The binder covered a patch on a TOBE domain-containing protein from Aggregatibacter actinomycetemcomitans, where a turn between two strands, an extended loop and a short helix lay together. The patch offered nonpolar methionine, proline, leucine and valine side chains, along with polar groups that included a glutamate.

Target sequence: MFNFIGLSNQLNVNLSAQGVTIDHCEGVFNIQPMPPAELLVQGKALLASRPSEIEFVNQGGIPGIVKRRSYLGEVIDYSVHIGDQELRVQKGRRDPLLNEGESCQIQFTKLHWYPAE

Starting minibinder, 81 residues: HHLAITIIHIIAATVAATTLPYLTKKIKKDAKKEAKKKGGKKGKKEAKKKAKKMIKRAAGAATYIYNFMANTMTNNYLNNQ

Computed backbone of the complex, before any changes:
């Protein structure tokens, strides 16, 4: 799904009374919008977001590591690892560059919640 | 400030309090359907066990909803000062 045409990232998450957690990723996150109540009962969910709908932030984000940086024409495409999961993040050439191996934090500007697989 | 914060918590608590029985009723209804579909002693026992686990999670979901709403509404209020 991820690298198919018009791709969405898919991130498996756990849902607890305290917030969102991600396997092998430290922290408890308050991710907006709130998951539907039915997913909260299931205790896990799939978070979908497009690579252009993710921002790198200095504080308050989900921690990750930049594993690869690729130039795809007009955009820079990053492979970001969140725990043992991969997300693709696409930024413009004018945005600050991150280096391979660099720690980062991400936030979603847009996302969709789905039942876990 | 304290009046607005109190109203925010009342709203969050009300939404959480109405969501919990709704989820509990839905879980019990779904468990009845699953027990009928599977049939037998083992199938009914599995459906009942699953329902108990999910009802416990419904309380956690209500808590999540309360905390999420209270925090979001408080931040929105404070940002408008």

All structures and outcomes here were computed predictions, not measurements, and real binding may differ.

The binder's second helix supplied most of the starting interface. Its Thr63 and Tyr64 met the target's turn at Ala17, while Ala61, Tyr64 and Ile65 gathered around target Leu40, and Phe68 lay along the loop near target Met34. Binder Met54 and Arg57, joined by Leu23 from the first helix, touched Val41 on the target's helix.

## Mutant 1: Y22R, L23I, F68L

In the starting binder, Tyr22 grazed target Glu38, Leu23 rested on target Ala37 and Val41, and Phe68 lay against target Asn30, Gln32 and Met34. With all three replaced, predicted affinity fell sharply. The mutant could not be placed reliably on the target, so there were no new contacts to interpret, and no single edit could be blamed.

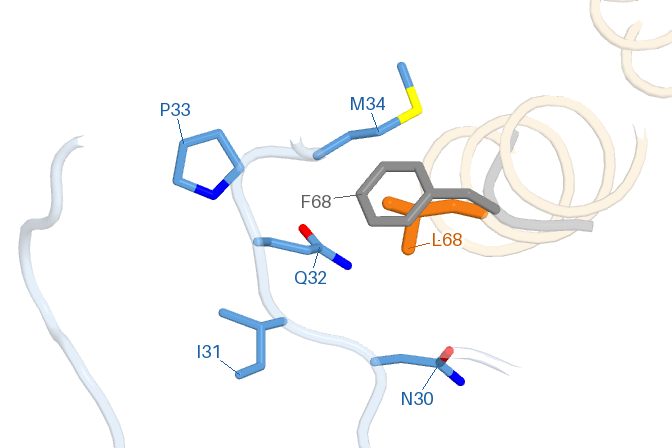
F68L beside target Asn30 through Met34, with the old side chain in gray, the new one in orange and target residues in blue. These views use one predicted model apiece and draw its polar contacts as dashes; a bond that most other predictions lack is treated as absent in the text.

## Mutant 2: R57T, G60A, Y64E

Binder Arg57 touched target Val41 and hydrogen-bonded to the backbone of target Gln42, while Gly60 just reached target Ala17. Tyr64 spread across target Ala17, Gly19, Met34, Pro35 and Leu40. Together, the edits were predicted to diminish binding greatly. No dependable bound arrangement emerged. Trading a broadly engaged ring for a charge was a plausible cause, although Y64E was not tested alone.

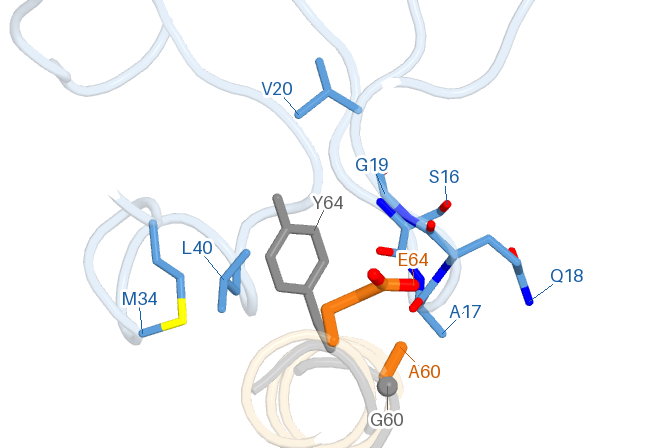
Y64E and G60A, overlaid on the earlier design's pose, near target Ala17, Gly19, Met34 and Leu40.

## Mutant 3: F68E

Glutamate replaced binder Phe68, the ring lying on target Asn30, Gln32 and Met34. Predicted affinity fell. Glu68 hydrogen-bonded to Asn30 and Gln32 and still touched Met34, while binder Ile27 and Arg57 gained contact with target Val41 and Gly43, respectively. The new hydrogen bonds probably did not repay the loss of aromatic surface and the cost of drawing a charge away from water.

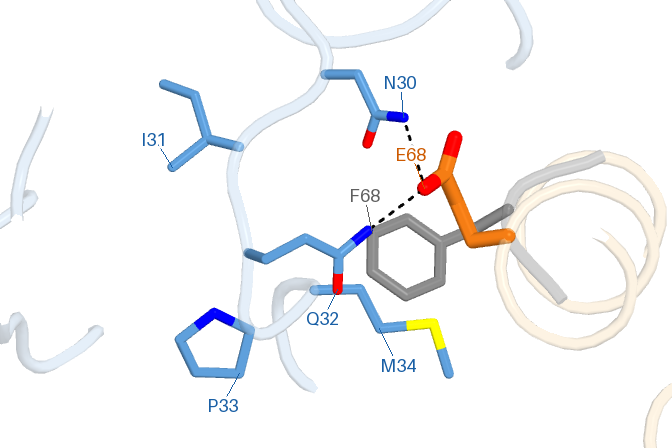
F68E beside the target loop from Asn30 to Met34.

## Mutant 4: L23V

This edit shortened binder Leu23, which spanned target Ala37 and Val41. It was predicted to diminish binding. Val23 lost Ala37 and only brushed Val41, suggesting that a nonpolar side chain here also needed enough length to reach the target's helix.

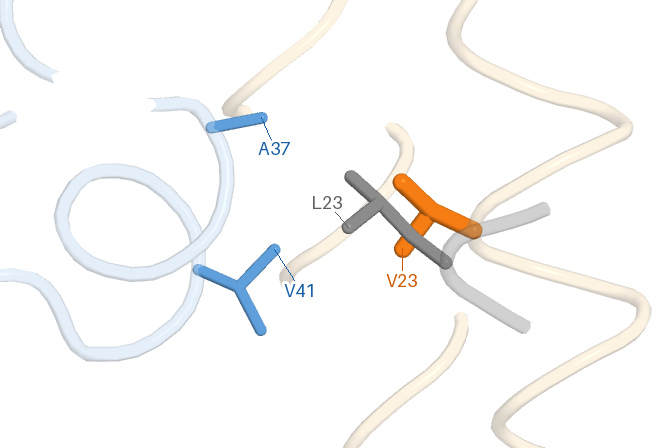
L23V opposite target Ala37 and Val41.

## Mutant 5: L23F, I27M

Two residues of the binder's first helix changed: Leu23, seated on target Ala37 and Val41, and Ile27, in marginal contact with that valine. Predicted affinity fell for the pair. Phe23 lay against target Ala37 and Glu38 and left Val41, which binder Met27 and Ala61 now touched. The ring may have fitted less well than leucine, but its effect could not be separated from that of I27M.

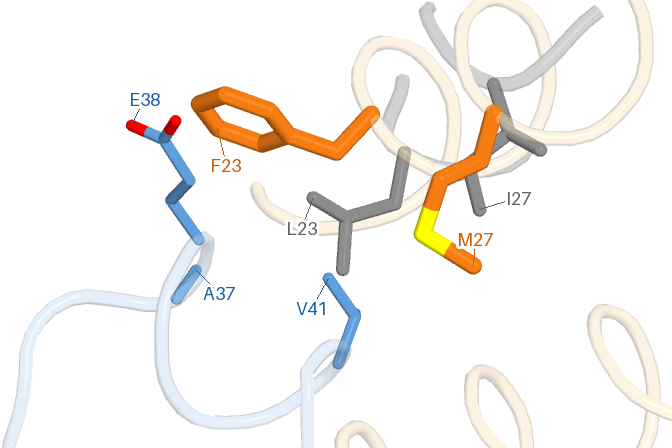
L23F and I27M with target Ala37, Glu38 and Val41.

## Mutant 6: Y22R, F68Y

Binder Tyr22 made only glancing contact with target Glu38, whereas Phe68 covered target Asn30, Gln32 and Met34. Editing both was predicted to boost binding, and this mutant replaced the starting sequence as the working design. Arg22 formed a salt bridge with Glu38. Tyr68 kept the ring's contacts and added a hydrogen bond to the backbone of Met34. Either edit could have helped; tyrosine plausibly suited the loop because it supplied a polar group without giving up aromatic packing.

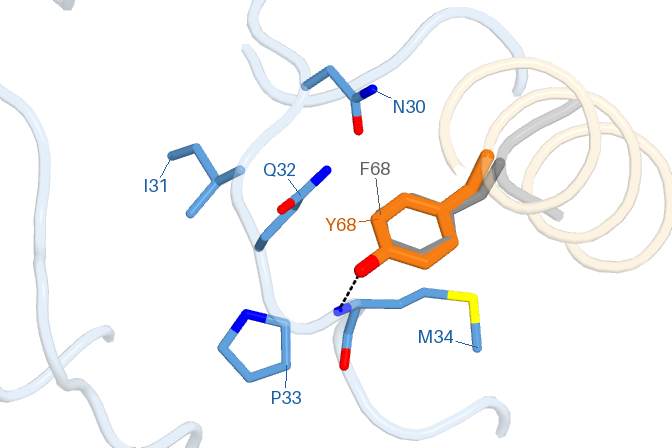
F68Y alongside target Asn30, Gln32 and Met34.

## Mutant 7: I65V

Binder Ile65, which nestled against target Met34 and Leu40, was trimmed by one carbon. Relative to the new working design, predicted affinity fell. Val65 retained Met34 but no longer reached Leu40, probably leaving a gap in the nonpolar center of the interface.

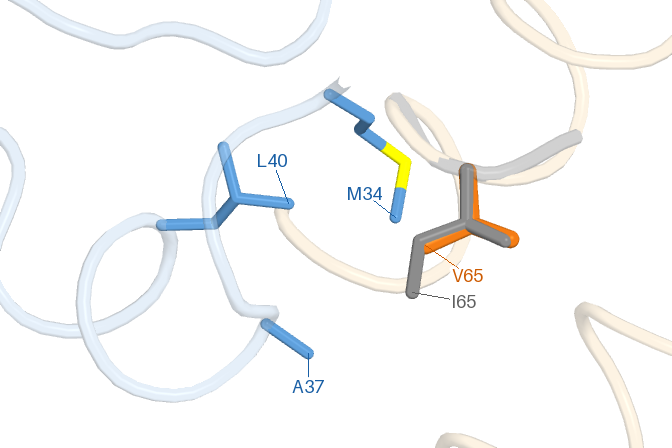
I65V near target Met34, Ala37 and Leu40.

## Mutant 8: L23H

Histidine took the place of binder Leu23 over target Ala37 and Val41. The swap was predicted to diminish binding. His23 kept only Val41, and the salt bridge from binder Arg22 to target Glu38 disappeared, although binder Ala61 gained contact with Val41. A flat, polar ring was likely a poorer match than leucine for these aliphatic side chains.

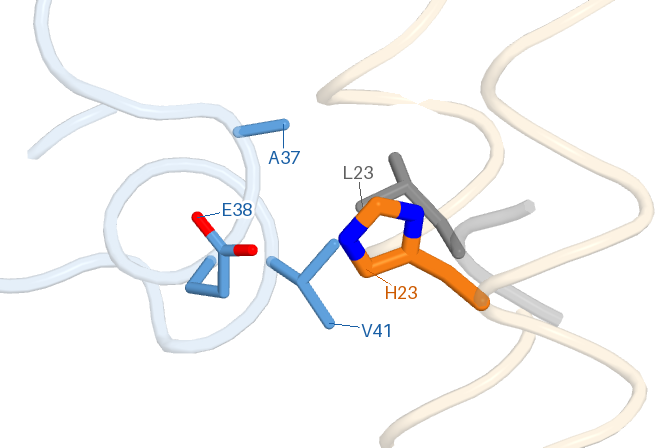
L23H facing target Ala37, Glu38 and Val41.

## Mutant 9: A58Y

Binder Ala58, at the edge of contact with target Val41, became a much larger tyrosine. Predicted affinity fell. Tyr58 and binder Ala61 settled against Val41, and binder Asn67 hydrogen-bonded to the backbone of target Ala17. However, binder Leu23 lost target Ala37 and Val41, and Arg22 lost its salt bridge. The ring appeared to have crowded the binder's first helix away from the target.

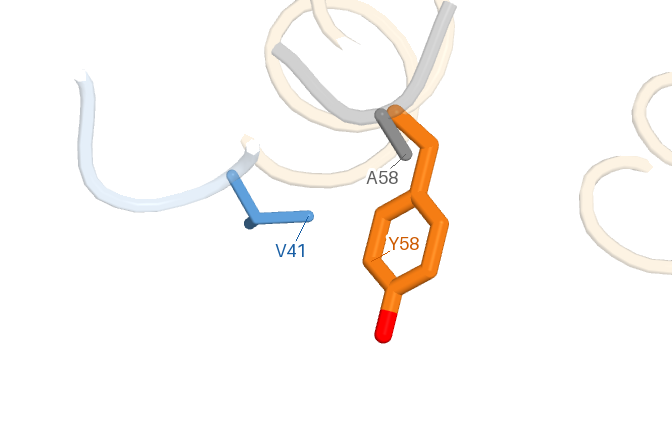
A58Y next to target Val41.

## Mutant 10: L23Q

This edit put an amide where binder Leu23 had met target Ala37 and Val41. Glutamine was predicted to diminish binding. It touched Val41 but not Ala37, and the bridge between binder Arg22 and target Glu38 was absent. Since glutamine had ample length, leucine's shape and nonpolar character probably mattered too.

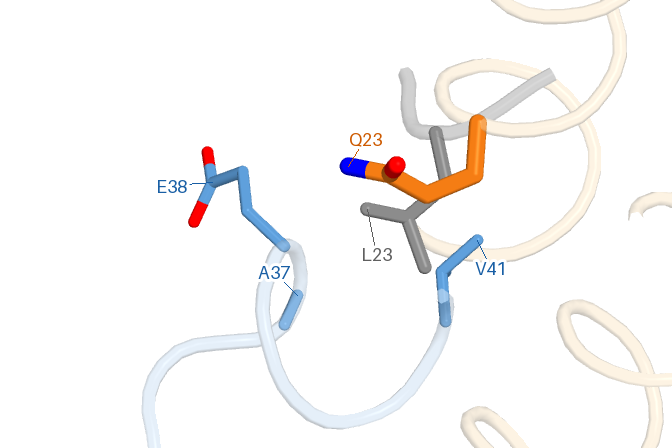
L23Q with target Ala37, Glu38 and Val41.

## Mutant 11: I27L

Binder Ile27, which skimmed target Val41, was exchanged for its isomer leucine. Predicted affinity was essentially unchanged, and the working design kept isoleucine. Leu27 made fuller contact with Val41 and binder Asn67 bonded to the backbone of target Ala17, while binder Arg22 lost its salt bridge. These changes may have offset one another, or each may have mattered little.

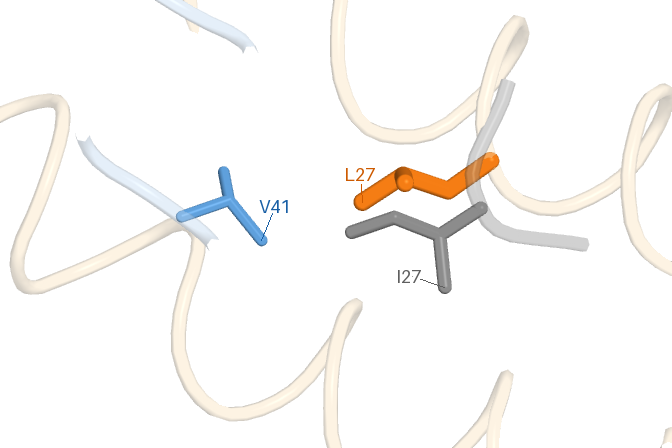
I27L beside target Val41.

## Mutant 12: G60V

Valine was introduced at binder Gly60, which had scarcely reached target Ala17. Predicted affinity rose, and G60V joined Y22R and F68Y in the working design. Val60 sat against Ala17, binder Asn67 hydrogen-bonded to that residue's backbone, and binder Ala61 picked up target Val41. The valine probably filled space that glycine had left open beside the turn. The gain came despite loss of the bridge from binder Arg22 to target Glu38, suggesting that this charge pair was dispensable.

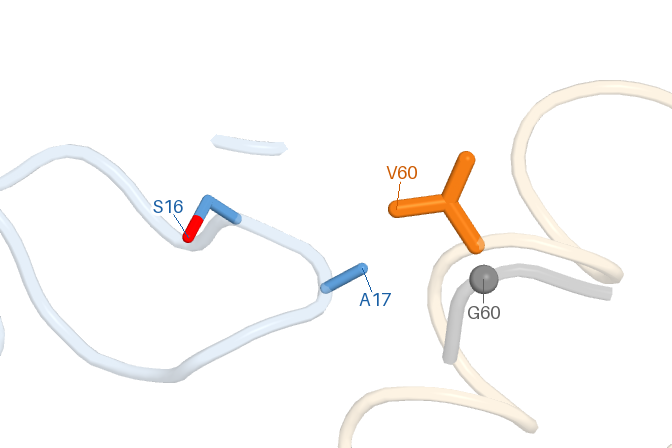
G60V near target Ser16 and Ala17.

## Mutant 13: M54I

Binder Met54, whose flexible side chain extended to target Val41, became isoleucine. This edit was predicted to diminish binding. Ile54 made only faint contact with Val41, likely because the shorter, branched side chain could not span the same distance.

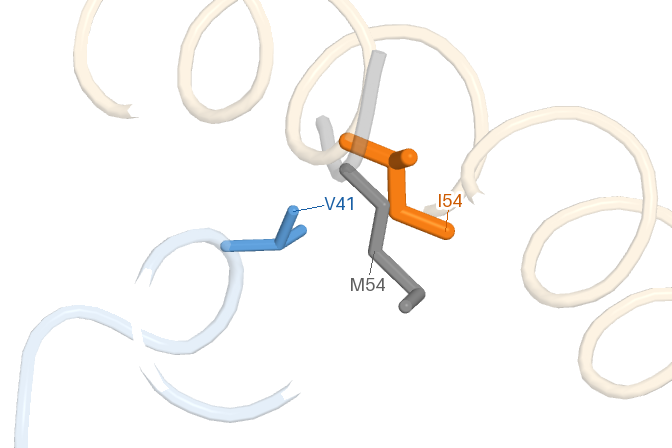
M54I opposite target Val41.

## Mutant 14: P21V, T24I, M54I

Pro21 and Thr24, in the binder's first helix, had no consistent contact with the target, while Met54 leaned on target Val41. With these edits combined, predicted affinity rose, and all three were carried forward. Val21 and Ile24 made no lasting target contact either, and Ile54 again only grazed Val41, so the contacts did not explain the gain. Because M54I alone had been unfavorable, the benefit presumably depended on one or both of the other edits. Removing proline may have steadied the helix carrying Leu23, but no mutant isolated that effect.

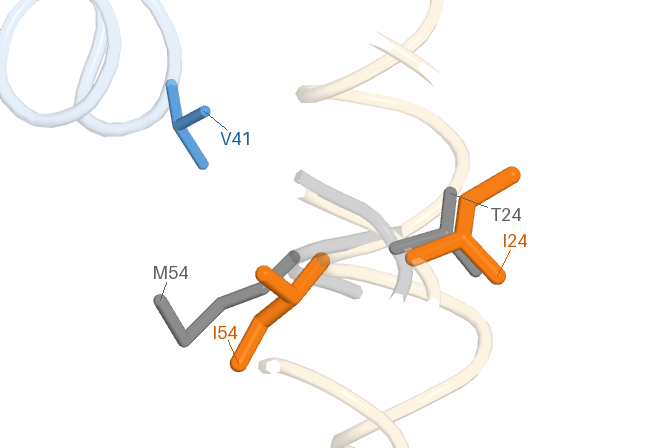
M54I and T24I shown with target Val41.

## Mutant 15: L23K

Lysine was substituted for binder Leu23, which still rested on target Ala37 and Val41. Predicted affinity fell steeply. Lys23 formed a salt bridge with target Glu38 but gave up the leucine's nonpolar contacts. A charge pair was apparently a poor substitute for covering this hydrophobic face of the target's helix.

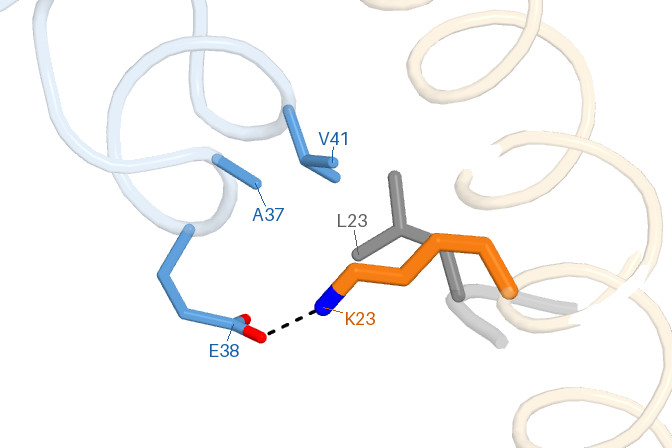
L23K beside target Ala37, Glu38 and Val41.

## Mutant 16: Y64T, N71R

In the working design, Tyr64 lay among target Ala17, Gly19, Val20, Met34, Pro35 and Leu40, and Asn71 lightly touched target Asn30. The two edits were predicted to diminish binding by a wide margin. Thr64 contacted target Ser16, Ala17 and Leu40 and hydrogen-bonded to the Ala17 backbone, while Arg71 rested on Asn30. Binder Tyr68 gained contact with target Ile31 and Pro35, switching its hydrogen bond from the backbone of Met34 to that of Ile31, and binder Val60 and Thr63 lost Ala17. Removing the large central ring probably unsettled its neighbors, though N71R may have contributed.

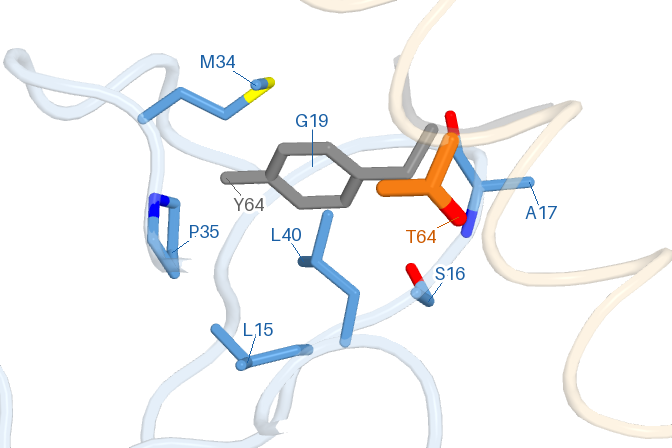
Y64T among target Ser16, Ala17, Gly19, Met34, Pro35 and Leu40.

## The resulting design

The best design was mutant 14, carrying P21V, Y22R, T24I, M54I, G60V and F68Y. Its predicted affinity was far above that of the starting binder, and its interface was modelled with confidence.

Final sequence: HHLAITIIHIIAATVAATTLVRLIKKIKKDAKKEAKKKGGKKGKKEAKKKAKKIIKRAAVAATYIYNYMANTMTNNYLNNQ

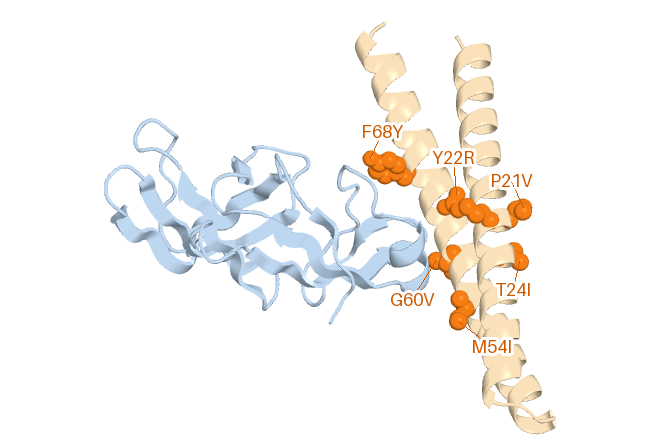
The final complex, with the target in pale blue, the binder in pale orange and side chains that differ from the start as orange spheres.

The predictions favored a largely nonpolar helical face, with binder Tyr64 spanning the target's turn, loop and helix, and Ile65 reaching both target Met34 and Leu40. Along the loop, they favored an aromatic residue at binder position 68, where tyrosine could also bond to the Met34 backbone. At target Ala17, valine did better than glycine at binder position 60, alongside contact from Thr63 and a hydrogen bond from Asn67. Leucine at binder position 23 was the best match tried for target Ala37 and Val41, with binder Arg57 and Ala61 also covering that valine.

The choices to avoid, by these predictions, were shorter side chains at binder positions 23 and 65, polar or charged ones at 23, glutamate at 68, a bulky ring at 58 and, on the evidence of combined edits, loss of the ring at 64. New hydrogen bonds and salt bridges accompanied gains in predicted affinity only where the existing nonpolar packing stayed in place.